# Mutating a minibinder against acylphosphatase

The target was acylphosphatase from Candidatus Azambacteria.

Target sequence: MKKRITIIIYGLVQGVFFRVEAKEKAKLLGLVGWAGNEDGSVKIVAEGEEGALNQLLEWCRKGPAGARIDKVEVNWQEATQEFERFRIV

Starting minibinder sequence: MKLTEEEIKRGHEISDRANEVFNKDPKSEKAQALIIELIDHILPAEELEETKEKLRELREEVLANFNEDPEKNEDILDEIRLLFRDVYIRSQQ

The predicted pose of the binder on its target:
């Protein structure tokens, strides 16, 4: 069953390659959506299989090697199926 | 060779601008120029010859064929960003 997750990651998370590593992970997991910077945070919206979305979320809690993760906000939603690929915005 | 804090910051600035311009107009000369600028920023810091050769190959591809295939260009920009990360990681060792 396809789901949608919105993840907002706070901390030292910009300038540490978060978005490009998130895209790499999302592509390997077969997920579509986007990753972007928002103010001082990283925001990820992804759609796909719930198990794959959980794997992306667990990666986000660790982040890339240079990141310091202070807080992760998570919202689950029904998939809109509006995405065809995973993009960095 | 180690990247200075200023060089790392500059690399991220170029990468972000390239992404922003590319997202608005994937075939623009400005997007092409920024992607080339990113390659030229990270290439001197790379010491692994295999990675240098890959950066040179991507540079030639961007110069020759940028206007032909936006999806290929997006893949190239992604690859350059990952190579930038690799250069950064090795420079911190």
């Amino acid at each position: 069953m396809k789901k949608r997750i919105t993840i907002i990651i706070y901390g030292l998370v910009q300038g540490v390659f978060f978005r490009v590593e998130a895209k790499e992970k999302a592509k390997l997991l077969g997920l579509v959506g986007w990753a972007g910077n928002e103010d001082g945070s990283v925001k990820i919206v992804a759609e796909g299989e719930e198990g794959a979305l959980n794997q992306l979320l667990e990666w986000c809690r660790k982040g890339p090697a240079g990141a310091r993760i202070d807080k992760v906000e998570v919202n689950w939603q029904e998939a809109t199926q509006e995405f065809e690929r995973f993009r960095i915005v | 060779m180690k990247l200075t804090e200023e060089e790392i910051k500059r690399g991220h600035e170029i990468s972000d601008r390239a992404n922003e311009v590319f997202n608005k107009d994937p075939k623009s000369e400005k997007a092409q120029a920024l992607i080339i600028e990113l390659i030229d920023h990270i290439l001197p810091a790379e010491e692994l010859e295999e990675t240098k050769e890959k950066l040179r190959e991507l540079r030639e591809e961007v110069l020759a064929n940028f206007n032909e295939d936006p999806e290929k260009n997006e893949d190239i920009l992604d690859e350059i960003r990952l190579l930038f990360r690799d250069v950064y990681i090795r420079s911190q060792q």

All structures and binding effects described here were predicted by computation rather than measured.

## Around target Ile88, Val20 and Phe17

Swapped into the starting binder, Asn19→Gln boosted predicted binding. Both amides, on helix 1, lay against target Ile88, so the contacts offered no clear explanation, although the longer glutamine may have fitted better. This design became the incumbent, the best so far and the basis for the next trial.

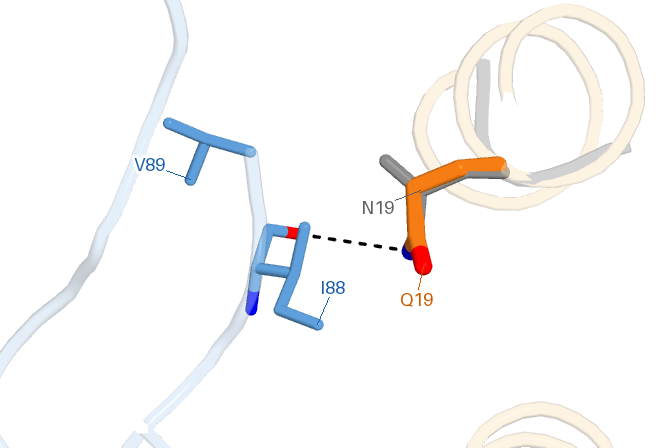
Binder Asn19→Gln near target Ile88 and Val89, with the old side chain gray, the new one orange and target residues blue. These views use one predicted model apiece and draw its polar contacts as dashes; some don't hold up in repeat predictions, and the text doesn't count them.

When Arg81→Lys was introduced, modelled binding tightened. On binder helix 4, the arginine had touched target Val20 but also sat near the positive charge of target Arg19. Lysine, also slender and flexible, kept the Val20 contact without that close approach, which probably eased repulsion. The mutation was carried forward.

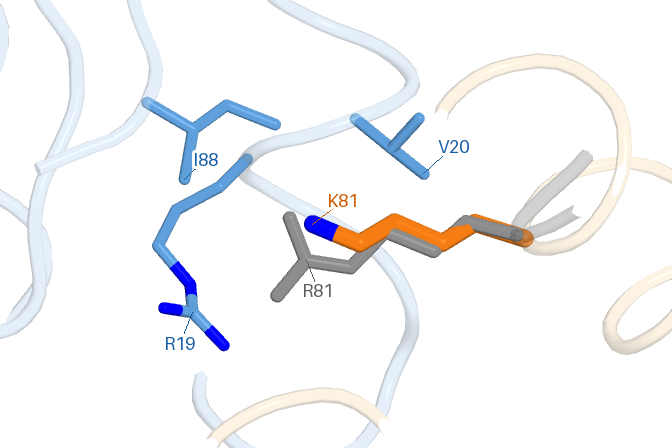
Binder Arg81→Lys beside target Arg19, Val20 and Ile88.

Arg85→Tyr was predicted to be strongly affinity-reducing. The binder's arginine, on helix 4, had rested against target Phe17 and formed a salt bridge with target Glu21. Tyrosine touched both and hydrogen-bonded to the backbone of target Ala65, but this apparently could not replace the charge pairing. The incumbent stayed.

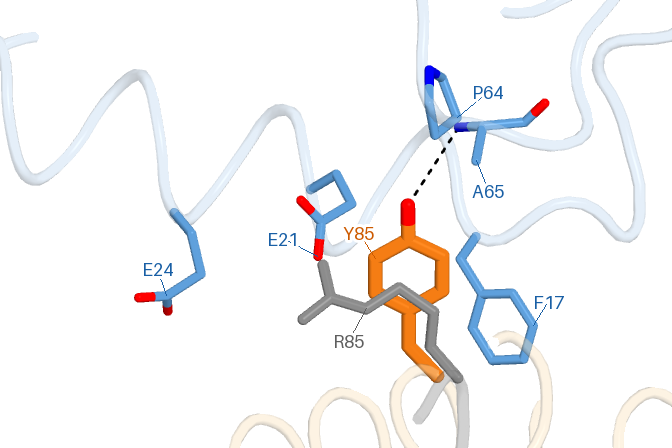
Binder Arg85→Tyr with target Phe17, Glu21, Glu24 and Ala65.

Placed in the incumbent, Tyr88→Trp did not appreciably alter predicted binding. Either ring on binder helix 4 met target Phe17. The larger indole also reached target Ala65, to no evident benefit, and tyrosine was retained.

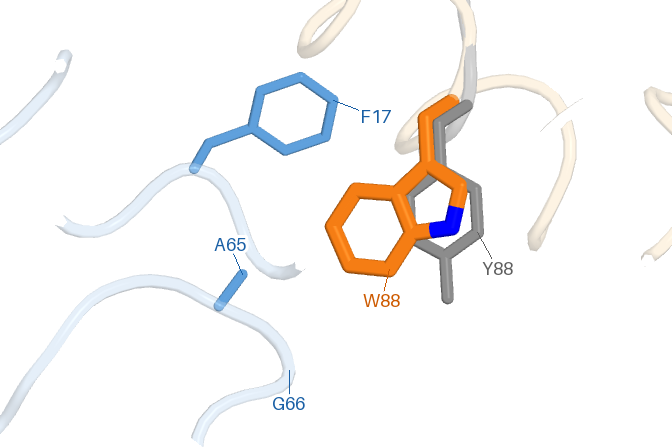
Binder Tyr88→Trp near target Phe17, Ala65 and Gly66.

## Helix 4 opposite target Lys23, Glu24 and Arg85

With Glu71→Met + Asp78→His + Phe84→Asp introduced, computed binding held steady. Binder positions 71 and 78 lost their salt bridges to target Arg85 and Lys23, respectively. However, the histidine added contact with target Val20 and a hydrogen bond to target Glu24, while binder Glu74 paired with target Arg87. Binder Asp84 still touched target Phe17. Gains may have offset losses, and the set was not kept.

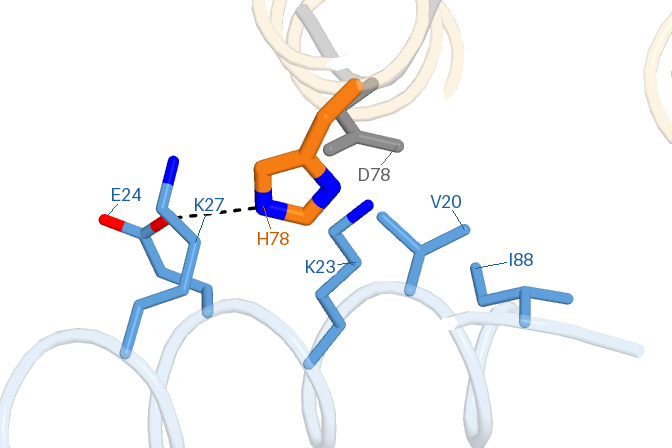
Binder Asp78→His among target Val20, Lys23, Glu24, Lys27 and Ile88.

Glu71→Asp + Leu82→Lys + Phe84→Lys was classed as affinity-reducing in the predictions. The shorter acid no longer formed a salt bridge with target Arg85, and binder Lys82 lacked leucine's contact with target Val20. Binder Lys84 remained against target Phe17. Lost hydrophobic packing was a plausible cause, but no single mutation could be blamed, and all were discarded.

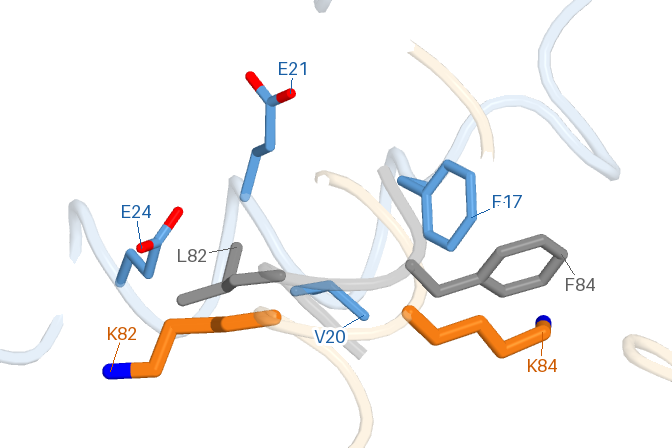
Binder Leu82→Lys + Phe84→Lys with target Phe17, Val20, Glu21 and Glu24.

Swapped in alone, Glu71→Thr left predicted binding about the same. Threonine only grazed target Arg85, where glutamate had made a salt bridge, suggesting that this ion pair contributed little overall. The incumbent was unchanged.

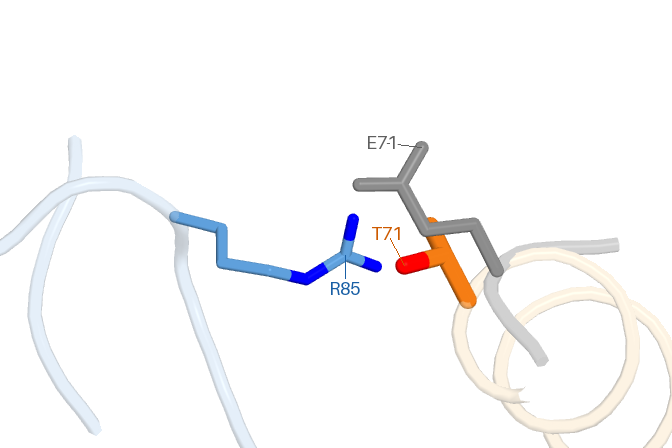
Binder Glu71→Thr beside target Arg85.

Introducing Asp78→Ala gave steady modelled binding. Alanine still touched target Lys23 but could not pair with its charge. Nearby acids seemed to compensate: binder Asp75 took up Lys23, while binder Glu74 left it for target Arg87. The mutation was not adopted.

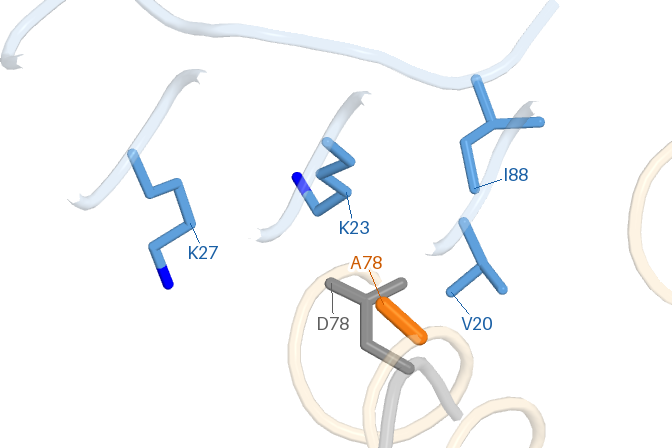
Binder Asp78→Ala with target Val20, Lys23, Lys27 and Ile88.

For Leu82→Asn, the prediction was reduced affinity. Leucine had lain across target Val20 and Glu24, whereas asparagine only hydrogen-bonded to Glu24. Elsewhere, binder Asp75 lost a salt bridge to target Lys27 and binder Glu74 gained one to target Arg87. As with lysine at position 82, a polar replacement gave up Val20, which suggested a need for nonpolar contact there. Leucine stayed.

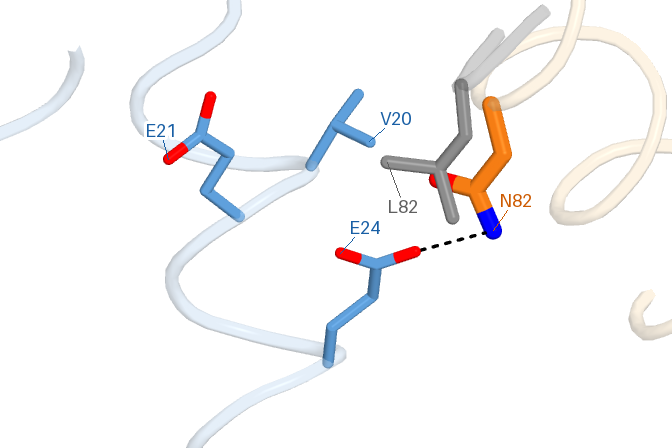
Binder Leu82→Asn near target Val20, Glu21 and Glu24.

## The target's C-terminus and the neighboring helix

Swapped into the incumbent, Asn23→Lys severely impaired predicted binding. The asparagine, on binder helix 1, had hydrogen-bonded to the backbone of target Ile88; lysine instead leaned on target Val89. Salt bridges from binder Glu74 to target Lys23 and from binder Asp75 to target Lys27 also vanished, although Glu74 gained target Arg87. The short amide probably had the reach that the backbone bond required, and it was retained.

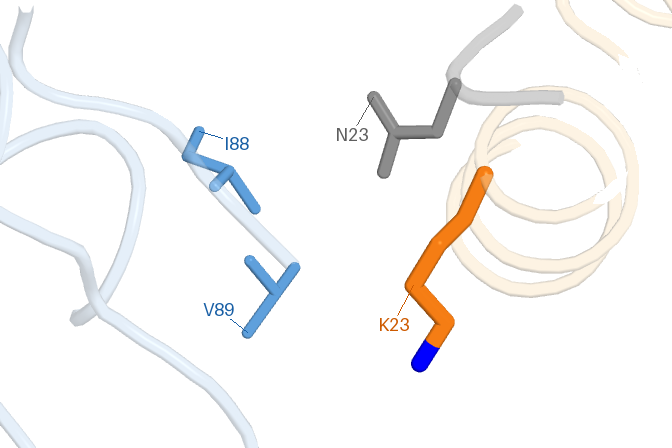
Binder Asn23→Lys beside target Ile88 and Val89.

When Asp78→Gln was introduced, expected binding stayed level. Glutamine exchanged the salt bridge with target Lys23 for hydrogen bonds to the target's Glu24 and Val20 backbone. Binder position 78 again seemed not to need a negative charge, and the incumbent stood.

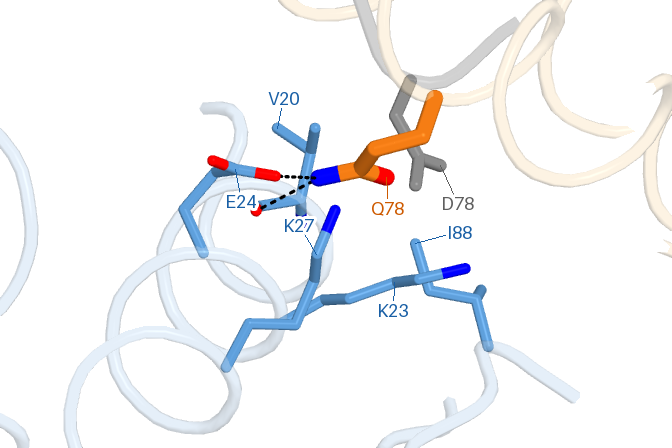
Binder Asp78→Gln among target Val20, Lys23, Glu24, Lys27 and Ile88.

Lys81→Tyr was computed to be affinity-reducing. Tyrosine preserved the contact with target Val20 and added target Ile88, so the contacts alone did not explain the decline. A rigid ring may have suited this space less well than a flexible chain. Lysine was kept.

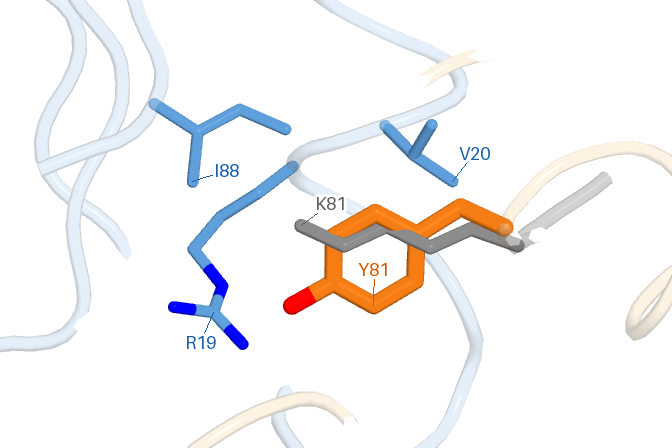
Binder Lys81→Tyr with target Arg19, Val20 and Ile88.

Placed in the incumbent, Asp78→Pro sharply weakened predicted binding. Proline touched target Lys23 and Ile88 without forming a salt bridge, but alanine and glutamine had given up that bridge harmlessly. More likely, proline, which lacks a backbone amide hydrogen, disturbed helix 4. Consistent with this, binder Glu74 lost its pairing with target Lys23, and binder Lys81 approached the like charge of target Arg19. The mutation was dropped.

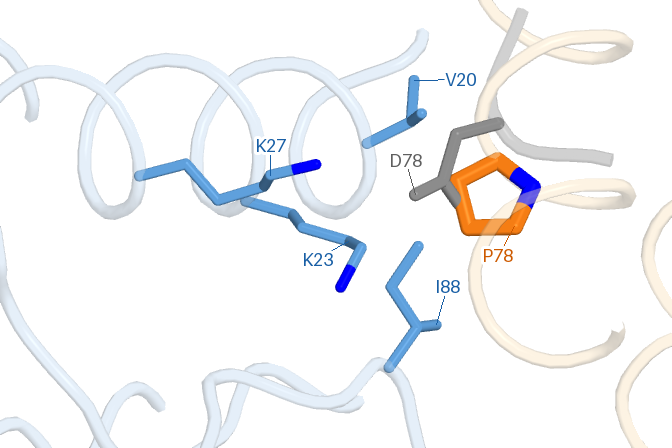
Binder Asp78→Pro near target Val20, Lys23, Lys27 and Ile88.

Introducing Asn23→Gln + Leu48→Ala + Glu71→Leu gave much looser modelled binding. Binder Gln23 traded the backbone hydrogen bond at target Ile88 for contact with target Val89. Binder Leu71 touched target Arg85 without a salt bridge, and binder loop position 48 had no lasting target contact before or after. The resemblance to Asn23→Lys made position 23 a suspect, although this trial did not isolate it. The incumbent remained.

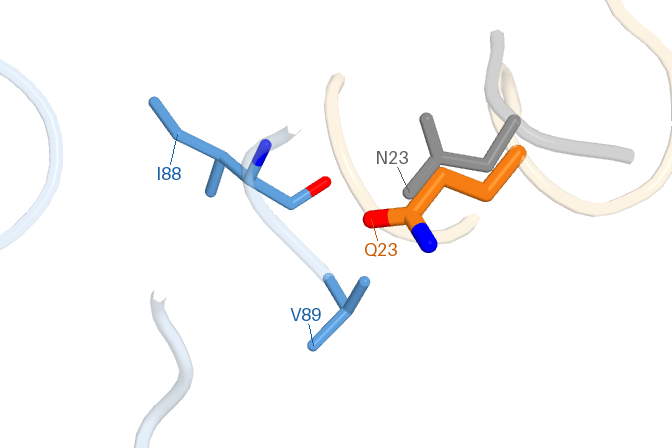
Binder Asn23→Gln beside target Ile88 and Val89.

## The target's basic residues and the binder's outlying positions

Ala45→Leu + Glu53→Lys + Glu71→Leu was predicted to be affinity-enhancing. Binder positions 45 and 53, on helices 2 and 3, made no persistent target contact in either form. Binder Leu71 lay against target Arg85, replacing the ion pair with simple packing. The contacts did not explain the gain, which might have involved the binder's own packing or charge, and no mutation could be credited alone. All three entered the incumbent.

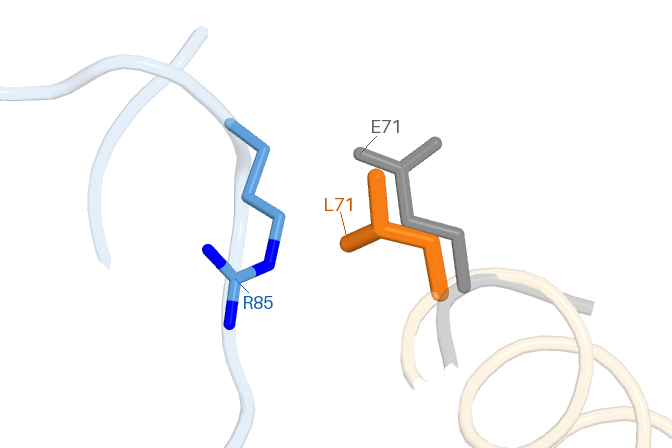
Binder Glu71→Leu beside target Arg85.

Swapped into this new incumbent, Asp16→Ser + Glu74→Phe + Phe84→Tyr greatly impaired predicted binding. Serine, on binder helix 1, lost the salt bridge to target Arg19. Binder Phe74 gave up the bridges to target Lys23 and Arg85 and merely brushed target Arg87, while binder Tyr84 stayed on target Phe17. Binder Lys81 also left target Val20 and neared Arg19. Removing acids opposite basic residues was a likely cause, though the effects could not be separated. The set was rejected.

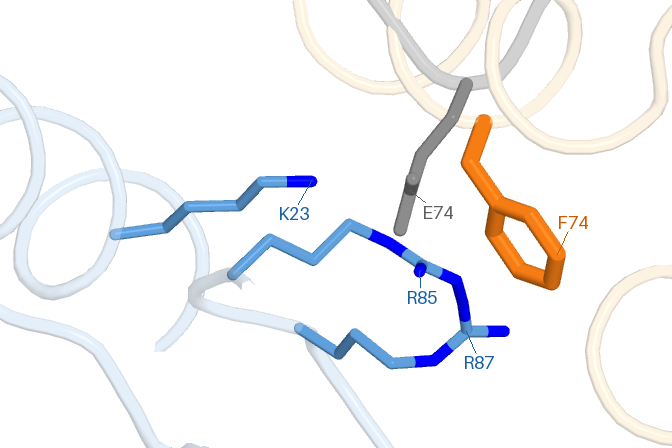
Binder Glu74→Phe with target Lys23, Arg85 and Arg87.

With Glu79→Lys introduced, computed binding was essentially steady. Neither side chain at this position on binder helix 4 engaged the target consistently, which probably explained why reversing the charge mattered little. Glutamate was retained.

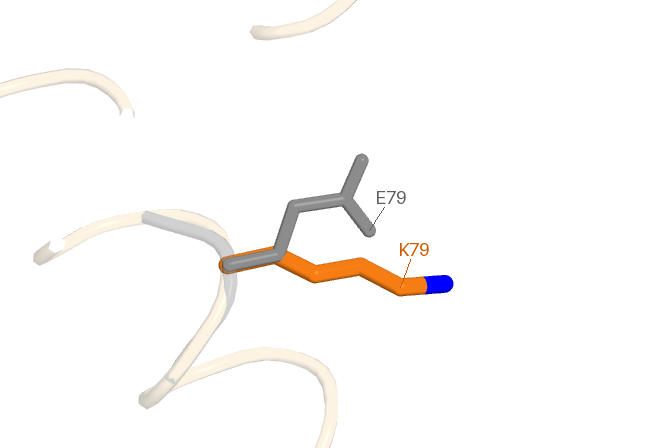
Binder Glu79→Lys, with no target residue close enough to be drawn.

His41→Tyr was predicted to be affinity-neutral. On binder helix 2, neither ring made lasting contact with the target, and the incumbent was kept.

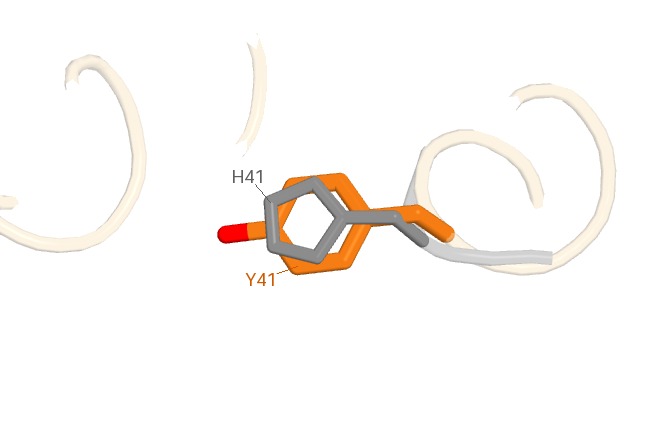
Binder His41→Tyr, with no target residue near enough to show.

## The whole interface

The best design carried Asn19→Gln + Ala45→Leu + Glu53→Lys + Glu71→Leu + Arg81→Lys. It was predicted to bind far better than the starting design, and its interface was modelled with confidence.

Final sequence: MKLTEEEIKRGHEISDRAQEVFNKDPKSEKAQALIIELIDHILPLEELEETKKKLRELREEVLANFNEDPLKNEDILDEIKLLFRDVYIRSQQ

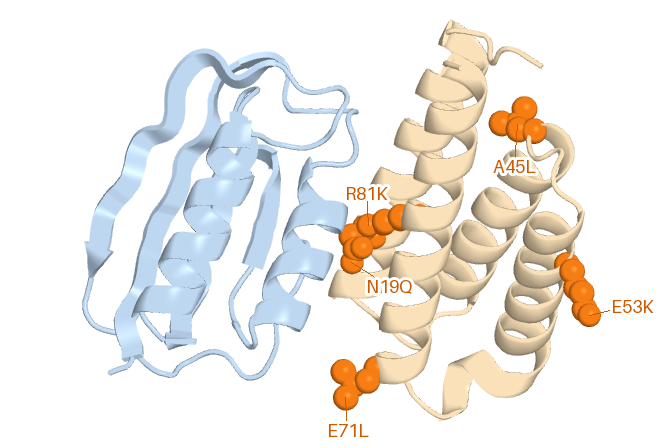
The final complex, with the target pale blue, the binder pale orange and side chains that differ from the start as orange spheres.

On binder helix 1, the predictions favored glutamine at 19 and asparagine at 23, both hydrogen-bonded to the backbone of target Ile88 in the final model. On helix 4, they favored a flexible lysine at 81 and a nonpolar leucine at 82 against target Val20, with arginine at 85 pairing with target Glu21 and Glu24. Acids at binder positions 16 and 74, facing target Arg19, Lys23 and Arg85, appeared valuable, although they were only changed together. Binder His12, Phe84 and Tyr88 surrounded target Phe17, but His12 was never varied and no need for a ring at 84 was established. Binder positions 71 and 78 tolerated losing their charge.

The predictions argued against proline within helix 4, longer side chains at 23, polar residues at 82 and tyrosine at 81 or 85. They favored a binder that hydrogen-bonded to the target's C-terminal backbone, covered its Val20 with nonpolar atoms and met its Glu21 with a positive charge.